# Design review of a nanobody against LolB

The target was the outer-membrane lipoprotein LolB from Halorhodospira halophila.

Target sequence: CALLVPEDEREAQYEAFLEERAELRDWSVAGRAALRAEGEAVSLSLRWEQRGEVYTINLSGPFGAGAVRIEGQPGRVTLRDGAGQSATAQSPEELLAAQTGHQLPVTALRDWIVGRPADGLEVDELSLDRVGRPDRLEQAGWRVDFQGWTDVDGVDLPSRVDLTRGSTQMRVALSGWSRSDD

Starting nanobody, numbered sequentially along the chain: EVQLVESGGGLVQAGGSLRLSCAASGFTEGIHHMGWYRQAPGKQRVVVASIFGGSITYYPDSVKGRFTISRDNAKNTVYLQMNSLKPEDTAVYYCAKHAGFFGDGRFHWGQGTQVTVSS

In silico complex, binder last:
């Protein structure tokens, strides 16, 4: 006979899922992001390297055009172009608002991209798939849909994350995950 | 080819106002995603106002309510109205095109204009 997974078992699986990634502070990932906002659409290649509280995000347009590098740490984030010119802000949200006019939740995305709710934000909705991983998450007015997962040395990490807030849509496809064993 | 030329800087007493202008040339597609930045001696260059398509603007908290960015597309000119100036606003002010995702990915900077606010 087939056994249906009980709801309390999925919640226990979710708690274990969260504990597993609570210690994930060092990682890197490559991928693509498609942003659609009112009147604008862009597709970017990305490489994100996270080392504790410090991170580097390299972004480029089609065929490498318009490459920029975001370097962040608590209280200071710098965007640097290919010629070495830069602009600095206190948060990645401030930096992107100042540089693009878009209110993108980069600090929260750091948590969402590894499959967990963003720390310090109220969870307005959370649904789980059949094995206790997030399926849909709502925080700070964003709907986050986890559309795929991949196994990375025994840890499930997202392969596709879709974000929606109003007319803004961002689709992130991720590959090439690397985790530090330390 | 691309040039940004700032003007309107000078010496002003605290509580006063200045209006900066930035004349842009060499842009074939108009002036999009522009900003004003400032740099005090020994400090990093930081944004004080940005303007984007439509009426979308950005201001950091340190200047919000005191500074206003505007644009005249017919003249290819961006303005910064600075009111209620404080000594901590003393800096070289730069007009810039942002290195955002929707352009060539490069900053374009003017030469800067000095603003000095005396107490």
């Amino acid at each position: 006979c087939a056994l249906l997974v009980p709801e309390d078992e999925r919640e226990a699986q979710y708690e274990a899922f969260l504990e597993e990634r609570a210690e994930l502070r060092d990682w890197s990932v490559a991928g693509r992001a498609a942003l659609r906002a009112e009147g604008e659409a862009v597709s970017l290649s990305l490489r994100w390297e996270q080392r504790g509280e410090v991170y580097t995000i390299n972004l480029s347009g089609p065929f490498g055009a318009g490459a920029v590098r975001i370097e962040g740490q608590p209280g200071r984030v710098t965007l640097r172009d290919g010629a070495g010119q830069s602009a600095t802000a206190q948060s990645p949200e401030e930096l992107l608002a100042a540089q693009t006019g878009h209110q993108l939740p980069v600090t929260a995305l750091r948590d969402w991209i590894v499959g967990r709710p963003a720390d310090g934000l109220e969870v307005d909705e959370l649904s789980l798939d059949r094995v206790g991983r997030p399926d849909r998450l709502e925080q700070a007015g964003w709907r986050v849909d986890f559309q795929g997962w991949t196994d990375v040395d025994g840890v499930d990490l997202p392969s596709r994350v879709d974000l929606t807030r109003g007319s803004t849509q961002m689709r992130v496809a991720l590959s090439g995950w690397s985790r530090s064993d330390d | 080819e691309v040039q940004l030329v700032e003007s309107g800087g000078g010496l002003v007493q605290a509580g006063g106002s200045l209006r900066l202008s930035c004349a842009a040339s060499g842009f074939t597609e108009g002036i999009h995603h522009m900003g004003w930045y400032r740099q005090a001696p020994g400090k990093q260059r930081v944004v004080v106002a940005s303007i984007f398509g439509g009426s979308i603007t950005y201001y950091p908290d340190s200047v919000k309510g005191r500074f206003t960015i505007s644009r005249d597309n017919a003249k290819n000119t961006v303005y910064l109205q600075m009111n209620s100036l404080k000594p901590e606003d003393t800096a070289v002010y730069y007009c810039a095109k942002h290195a955002g995702f929707f352009g060539d990915g490069r900053f374009h900077w003017g030469q800067g204009t000095q603003v000095t606010v005396s107490s």

All structures and changes in binding were computed, not measured.

## Round 1: positions 56 and 104

With arginine in place of Ile56 and glycine in place of Asp104, the nanobody was predicted to bind more tightly and became the baseline. In CDR2, Ile56 had only grazed target Gly101. Arg56 lay against target Glu38, formed a salt bridge with Glu40 and hydrogen-bonded to the Thr100 backbone. In CDR3, position 104 lost a faint contact with target Gly66. Placing a positive charge beside the glutamates probably helped, although neither swap was tested alone.

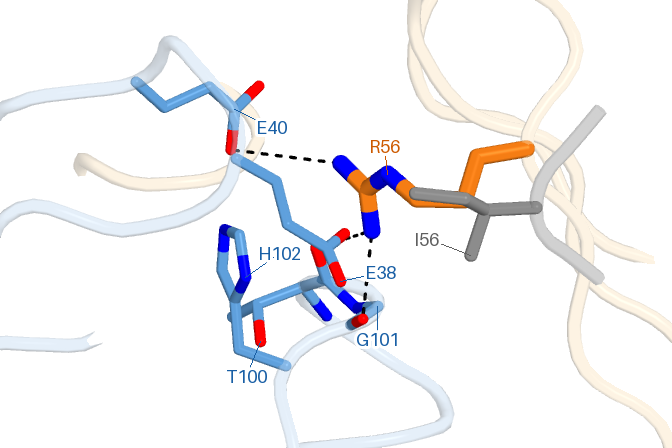
Arginine (orange) in place of Ile56 (gray), with target Glu38, Glu40 and Thr100 (blue). The close-ups each come from a single predicted structure, whose polar contacts are dashed; only those that persist from model to model count as bonds in the text.

## Round 2: positions 52, 102 and 107

Glutamine in place of Phe52, with isoleucine in place of both Phe102 and Phe107, scored far below the baseline. Phe52 in CDR2 had covered target Ala98 through Gly101. In CDR3, Phe102 had met target Leu35, Val42 and Thr100, while Phe107 spanned a patch including target Leu79 and Gln99. The variant could not be placed reliably, so lost aromatic packing was only a plausible explanation.

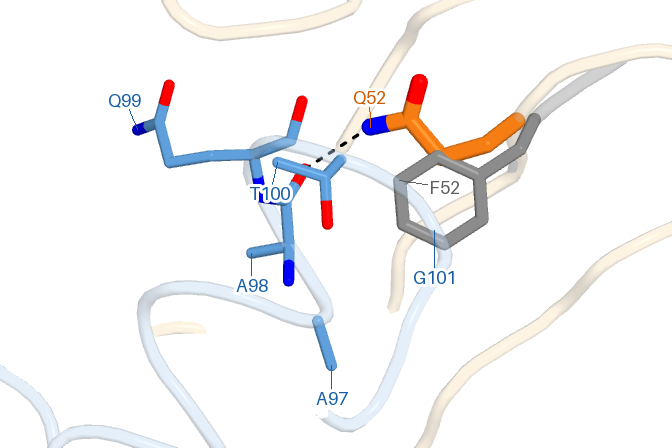
Glutamine in place of Phe52 near target Ala97 through Gly101, with the old binder overlaid on the new pose.

## Round 3: position 101

Valine in place of Phe101 raised predicted affinity slightly and was carried forward. The CDR3 ring had contacted target Val42, Leu44 and Leu59, whereas valine met Leu44 and Ser60. This largely hydrophobic patch apparently did not require an aromatic residue, though the contacts did not explain the gain.

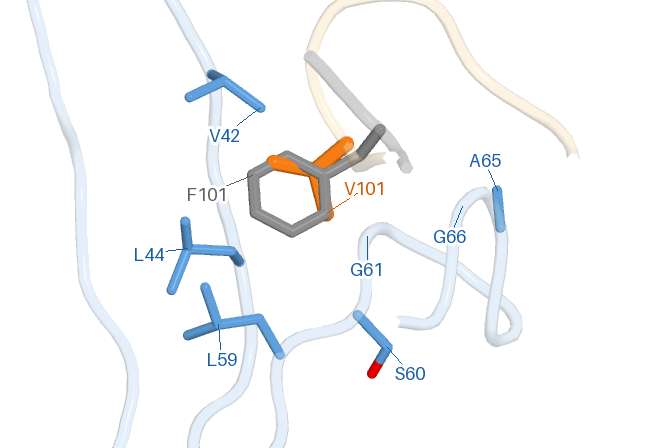
Valine in place of Phe101, with target Val42, Leu44, Leu59 and Ser60.

## Round 4: position 107

With isoleucine in place of Phe107, the modelled interface deteriorated sharply, and the baseline stood. Phe107 had rested against target Leu79, Asp81, Gln85, Ser86, Ala87 and Gln99, its backbone hydrogen-bonding to Asp81. Isoleucine retained only the Leu79 contact, and binder Arg56 lost its salt bridge. Hydrophobicity alone seemed insufficient: a broad, flat ring probably covered this surface better than a branched chain could.

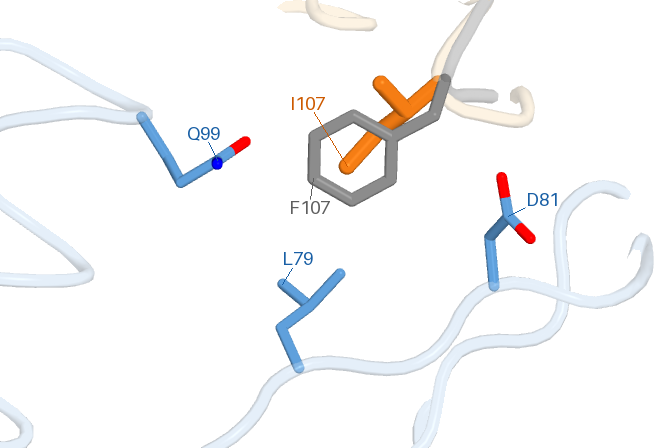
Isoleucine in place of Phe107 near target Leu79, Asp81 and Gln99, with the old binder overlaid on the new pose.

## Round 5: positions 98 and 105

Serine in place of His98 and histidine in place of Gly105 were together disfavored by the calculation and dropped. His98 in CDR3 had packed against target Gln99 and hydrogen-bonded to its backbone, but the shorter serine only brushed it. His105 found no lasting partner, where glycine had skimmed target Gly66. The lost hydrogen bond may have mattered, as may the accompanying loss of binder Arg56's salt bridge.

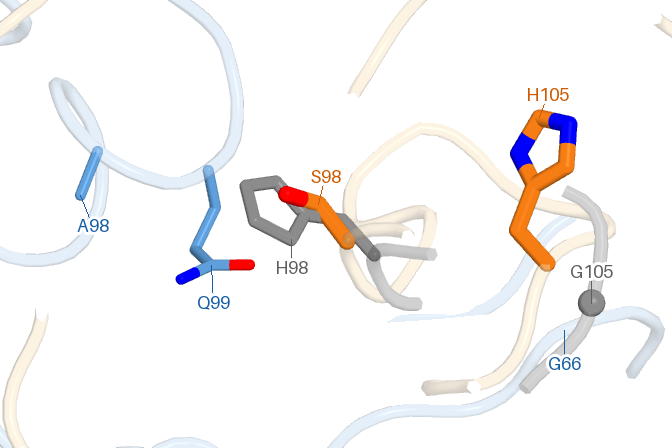
Serine in place of His98 and histidine in place of Gly105, with target Gly66, Ala98 and Gln99.

## Round 6: positions 33 and 101

Tyrosine in place of His33 and leucine in place of Val101 left predicted affinity about level, so the baseline stayed. Tyr33 in CDR1 preserved histidine's hydrogen bond to target Glu40 and added contact with Thr100. Leu101 exchanged target Leu44 and Ser60 for Leu59, Val68 and Thr100, while framework Trp109 stopped packing against target Gln85. The gains and losses may have cancelled.

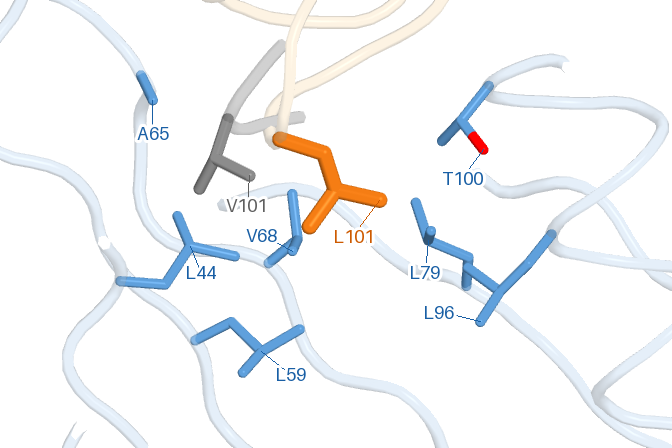
Leucine in place of Val101, with target Leu44, Leu59, Val68 and Thr100.

## Round 7: positions 98 and 101

Leucine in place of both His98 and Val101 scored about even with the baseline and was not kept. Leu98 still lay against target Gln99 but lost the hydrogen bond, and Leu101 spread across target Leu44, Leu59, Ser60, Gly61 and Gly66. Set beside round 5, this suggested that filling the space at binder position 98 mattered more than the bond, though the second swaps blurred the comparison.

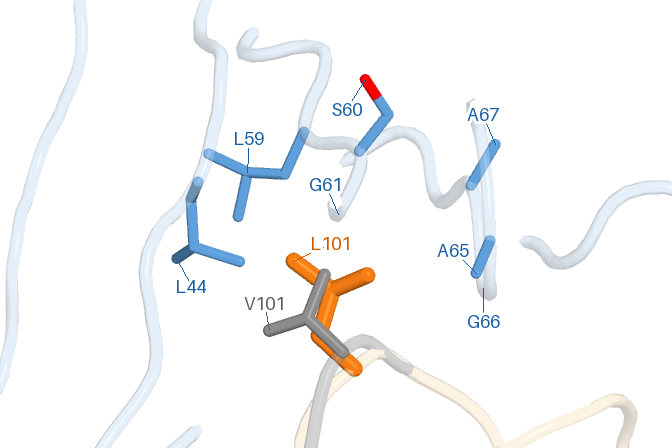
Leucine in place of Val101, with target Leu44, Leu59, Ser60, Gly61 and Gly66.

## Round 8: positions 53 and 107

With arginine in place of Gly53 and isoleucine in place of Phe107, predicted affinity fell steeply, and both were discarded. The nanobody shifted, leaving Ile107 only glancing contacts with target Leu79, Asp81 and Gln99. Arg53 in CDR2 hardly reached target Glu40, where glycine had made no stable contact. Given round 4, losing the ring was probably enough to explain the fall.

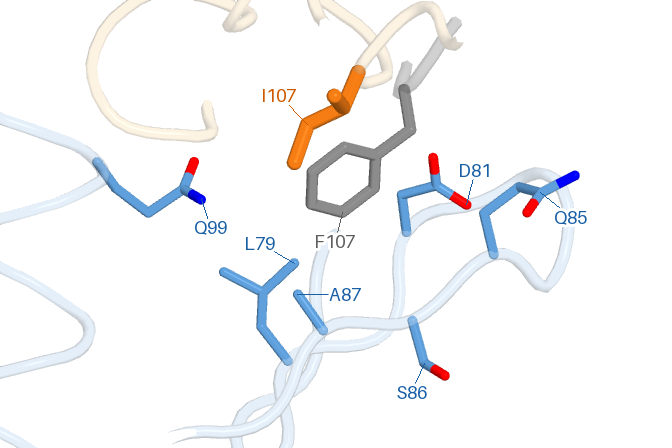
Isoleucine in place of Phe107, with target Leu79, Asp81, Gln85 and Gln99.

## Round 9: positions 53, 58 and 101

Arginine in place of Gly53, phenylalanine in place of Tyr58 and leucine in place of Val101 scored slightly below the baseline, which was retained. Arg53 formed a salt bridge with target Glu40, Phe58 in CDR2 kept tyrosine's contacts with target Ala97 and Ala98, and Leu101 met target Leu44, Leu59 and Thr100. Binder Arg56 and Arg106 lost packing against target Glu38 and Ala83, respectively. These mixed changes offered no clear cause.

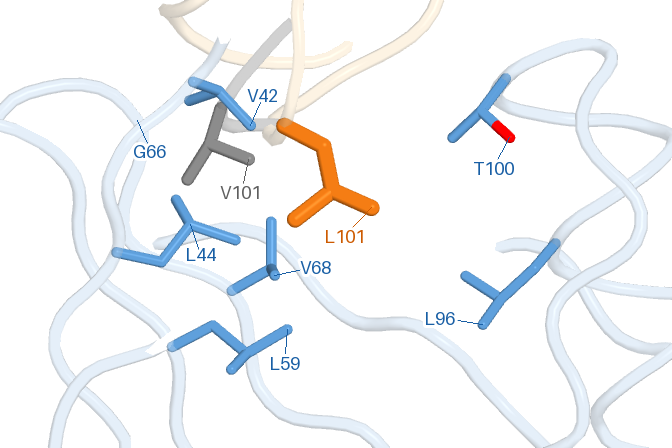
Leucine in place of Val101, with target Leu44, Leu59 and Thr100.

## Round 10: positions 52, 58 and 107

Asparagine in place of Phe52, phenylalanine in place of Tyr58 and serine in place of Phe107 were strongly disfavored by the calculation and set aside. In a shifted pose, Asn52 traded broad packing for hydrogen bonds to target Glu38 and the Gly101 backbone, and Phe58 met target Glu94, Ala97 and Gln103. The much smaller Ser107 scarcely reached the target. Binder Tyr37 and Ser50 also lost their hydrogen bonds to the target helix. The new polar contacts apparently could not replace the aromatic ones.

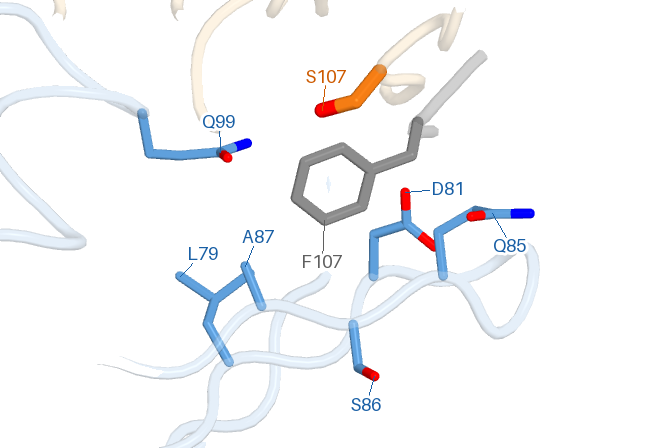
Serine in place of Phe107, with target Leu79, Asp81, Gln85 and Gln99.

## Round 11: positions 56, 101 and 106

With asparagine in place of Arg56, leucine in place of Val101 and aspartate in place of Arg106, the design was predicted to bind more weakly and was dropped. Asn56 lost the salt bridge to target Glu40, while Leu101 sat as in round 9. Arg106 in CDR3 had lain against target Asp81 and Ala83; aspartate only grazed Asp81 and Gly66, and neighboring binder Phe107 lost part of its footprint. Removing positive charge and adding negative charge probably suited this acidic surface poorly.

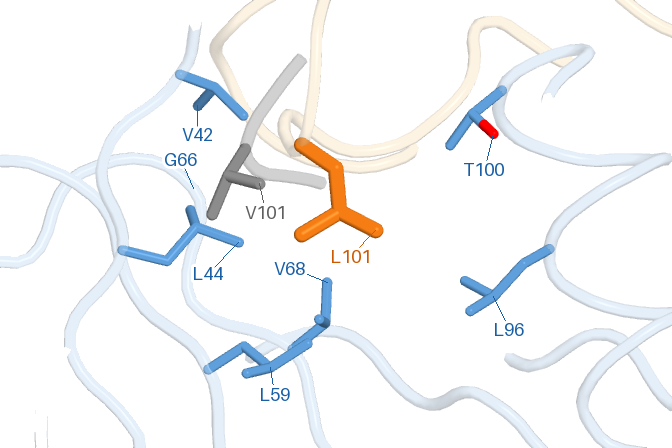
Leucine in place of Val101, with target Val42, Leu44, Leu59 and Thr100.

## Round 12: positions 100 and 106

Histidine in place of Gly100 and tryptophan in place of Arg106 made the modelled interface deteriorate greatly, leaving the baseline unchanged. His100, like glycine, made only faint contacts. Trp106 covered target Asp81, Gly82 and Ala83 but lacked arginine's charge, and binder His98 lost its hydrogen bond. Contacts alone explained little of so large a drop; CDR3 may have needed the charge, glycine's backbone freedom, or both.

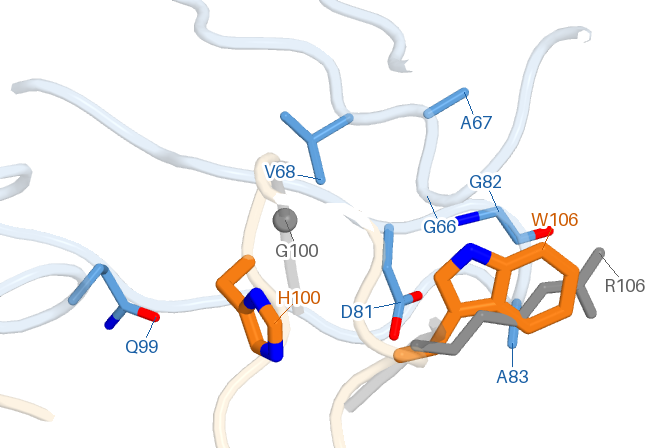
Histidine in place of Gly100 and tryptophan in place of Arg106, with target Gly66, Asp81, Ala83 and Gln99.

## Round 13: positions 101, 102 and 107

Leucine in place of Val101, glycine in place of Phe102 and isoleucine in place of Phe107 lowered predicted affinity and were not adopted. Leu101 reached target Leu44, Leu96 and Thr100, but Gly102 gave up the ring's packing against target Leu35, Val42, Thr100 and His102. This time Ile107 held target Leu79, Gln85 and Ser86 and kept the hydrogen bond to Asp81, perhaps explaining a smaller loss than in round 4.

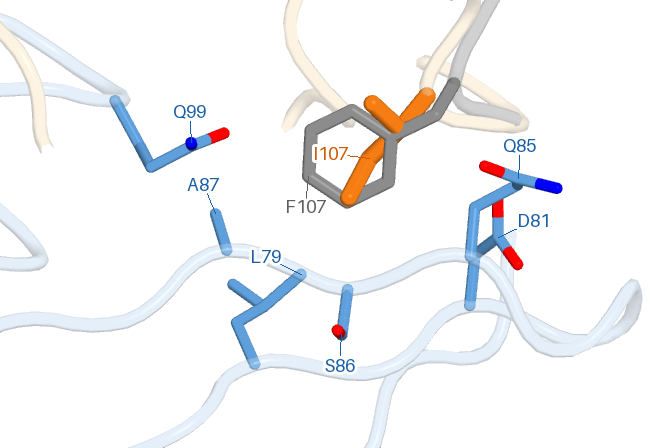
Isoleucine in place of Phe107, with target Leu79, Asp81, Gln85 and Ser86.

## Round 14: positions 33, 53 and 101

With tyrosine in place of His33, arginine in place of Gly53 and leucine in place of Val101, the modelled interface improved, and all were kept. Tyr33 maintained the hydrogen bond to target Glu40, Arg53 added a salt bridge to that glutamate, and Leu101 moved onto target Leu59, Val68 and Thr100. Only Arg53 distinguished this design from round 6, so its salt bridge probably supplied the gain. Rounds 8 and 9 showed that it did not guarantee one in other combinations.

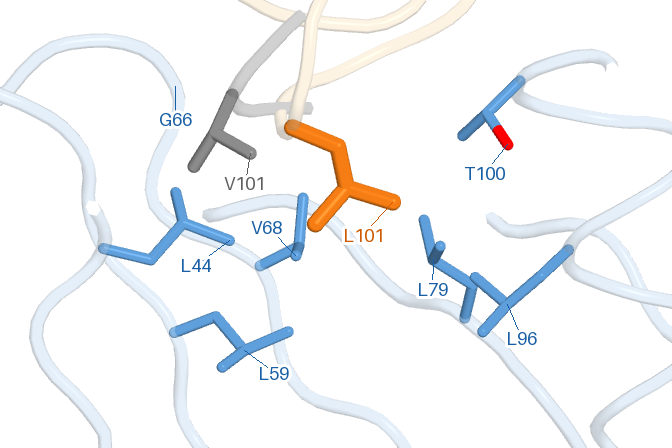
Leucine in place of Val101, with target Leu44, Leu59, Val68 and Thr100.

## The resulting design

The round 14 design was the best overall, with a confidently modelled interface and predicted affinity far above the start. It carried Tyr33, Arg53, Arg56, Leu101 and Gly104.

Final sequence: EVQLVESGGGLVQAGGSLRLSCAASGFTEGIHYMGWYRQAPGKQRVVVASIFRGSRTYYPDSVKGRFTISRDNAKNTVYLQMNSLKPEDTAVYYCAKHAGLFGGGRFHWGQGTQVTVSS

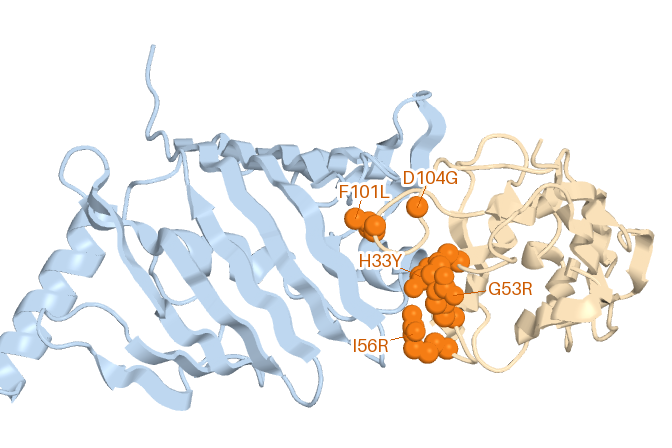
The final complex, with the target pale blue, the binder pale orange and side chains that differ from the start as orange spheres.

## What the predictions favored

The clearest preference was for phenylalanine at binder position 107, bridging the target strands around Leu79 and Gln85 and the helix at Gln99. Binder Phe52 and Phe102 also packed broadly, though neither was swapped alone. Binder Tyr37, Ser50 and His98 hydrogen-bonded to the same helix, with Tyr58 resting against it.

The predictions also favored positive charge beside the target's acids: binder Arg53 and Arg56 at target Glu40, alongside a hydrogen-bond donor at binder position 33, and probably Arg106 near target Asp81. An aliphatic valine or leucine sufficed at binder position 101.

Every design without Phe107 was disfavored. So were combinations that removed binder Arg56 or Arg106, shrank His98 to serine, or put histidine in place of Gly100 or Gly105, making these the swaps to avoid on present predictions.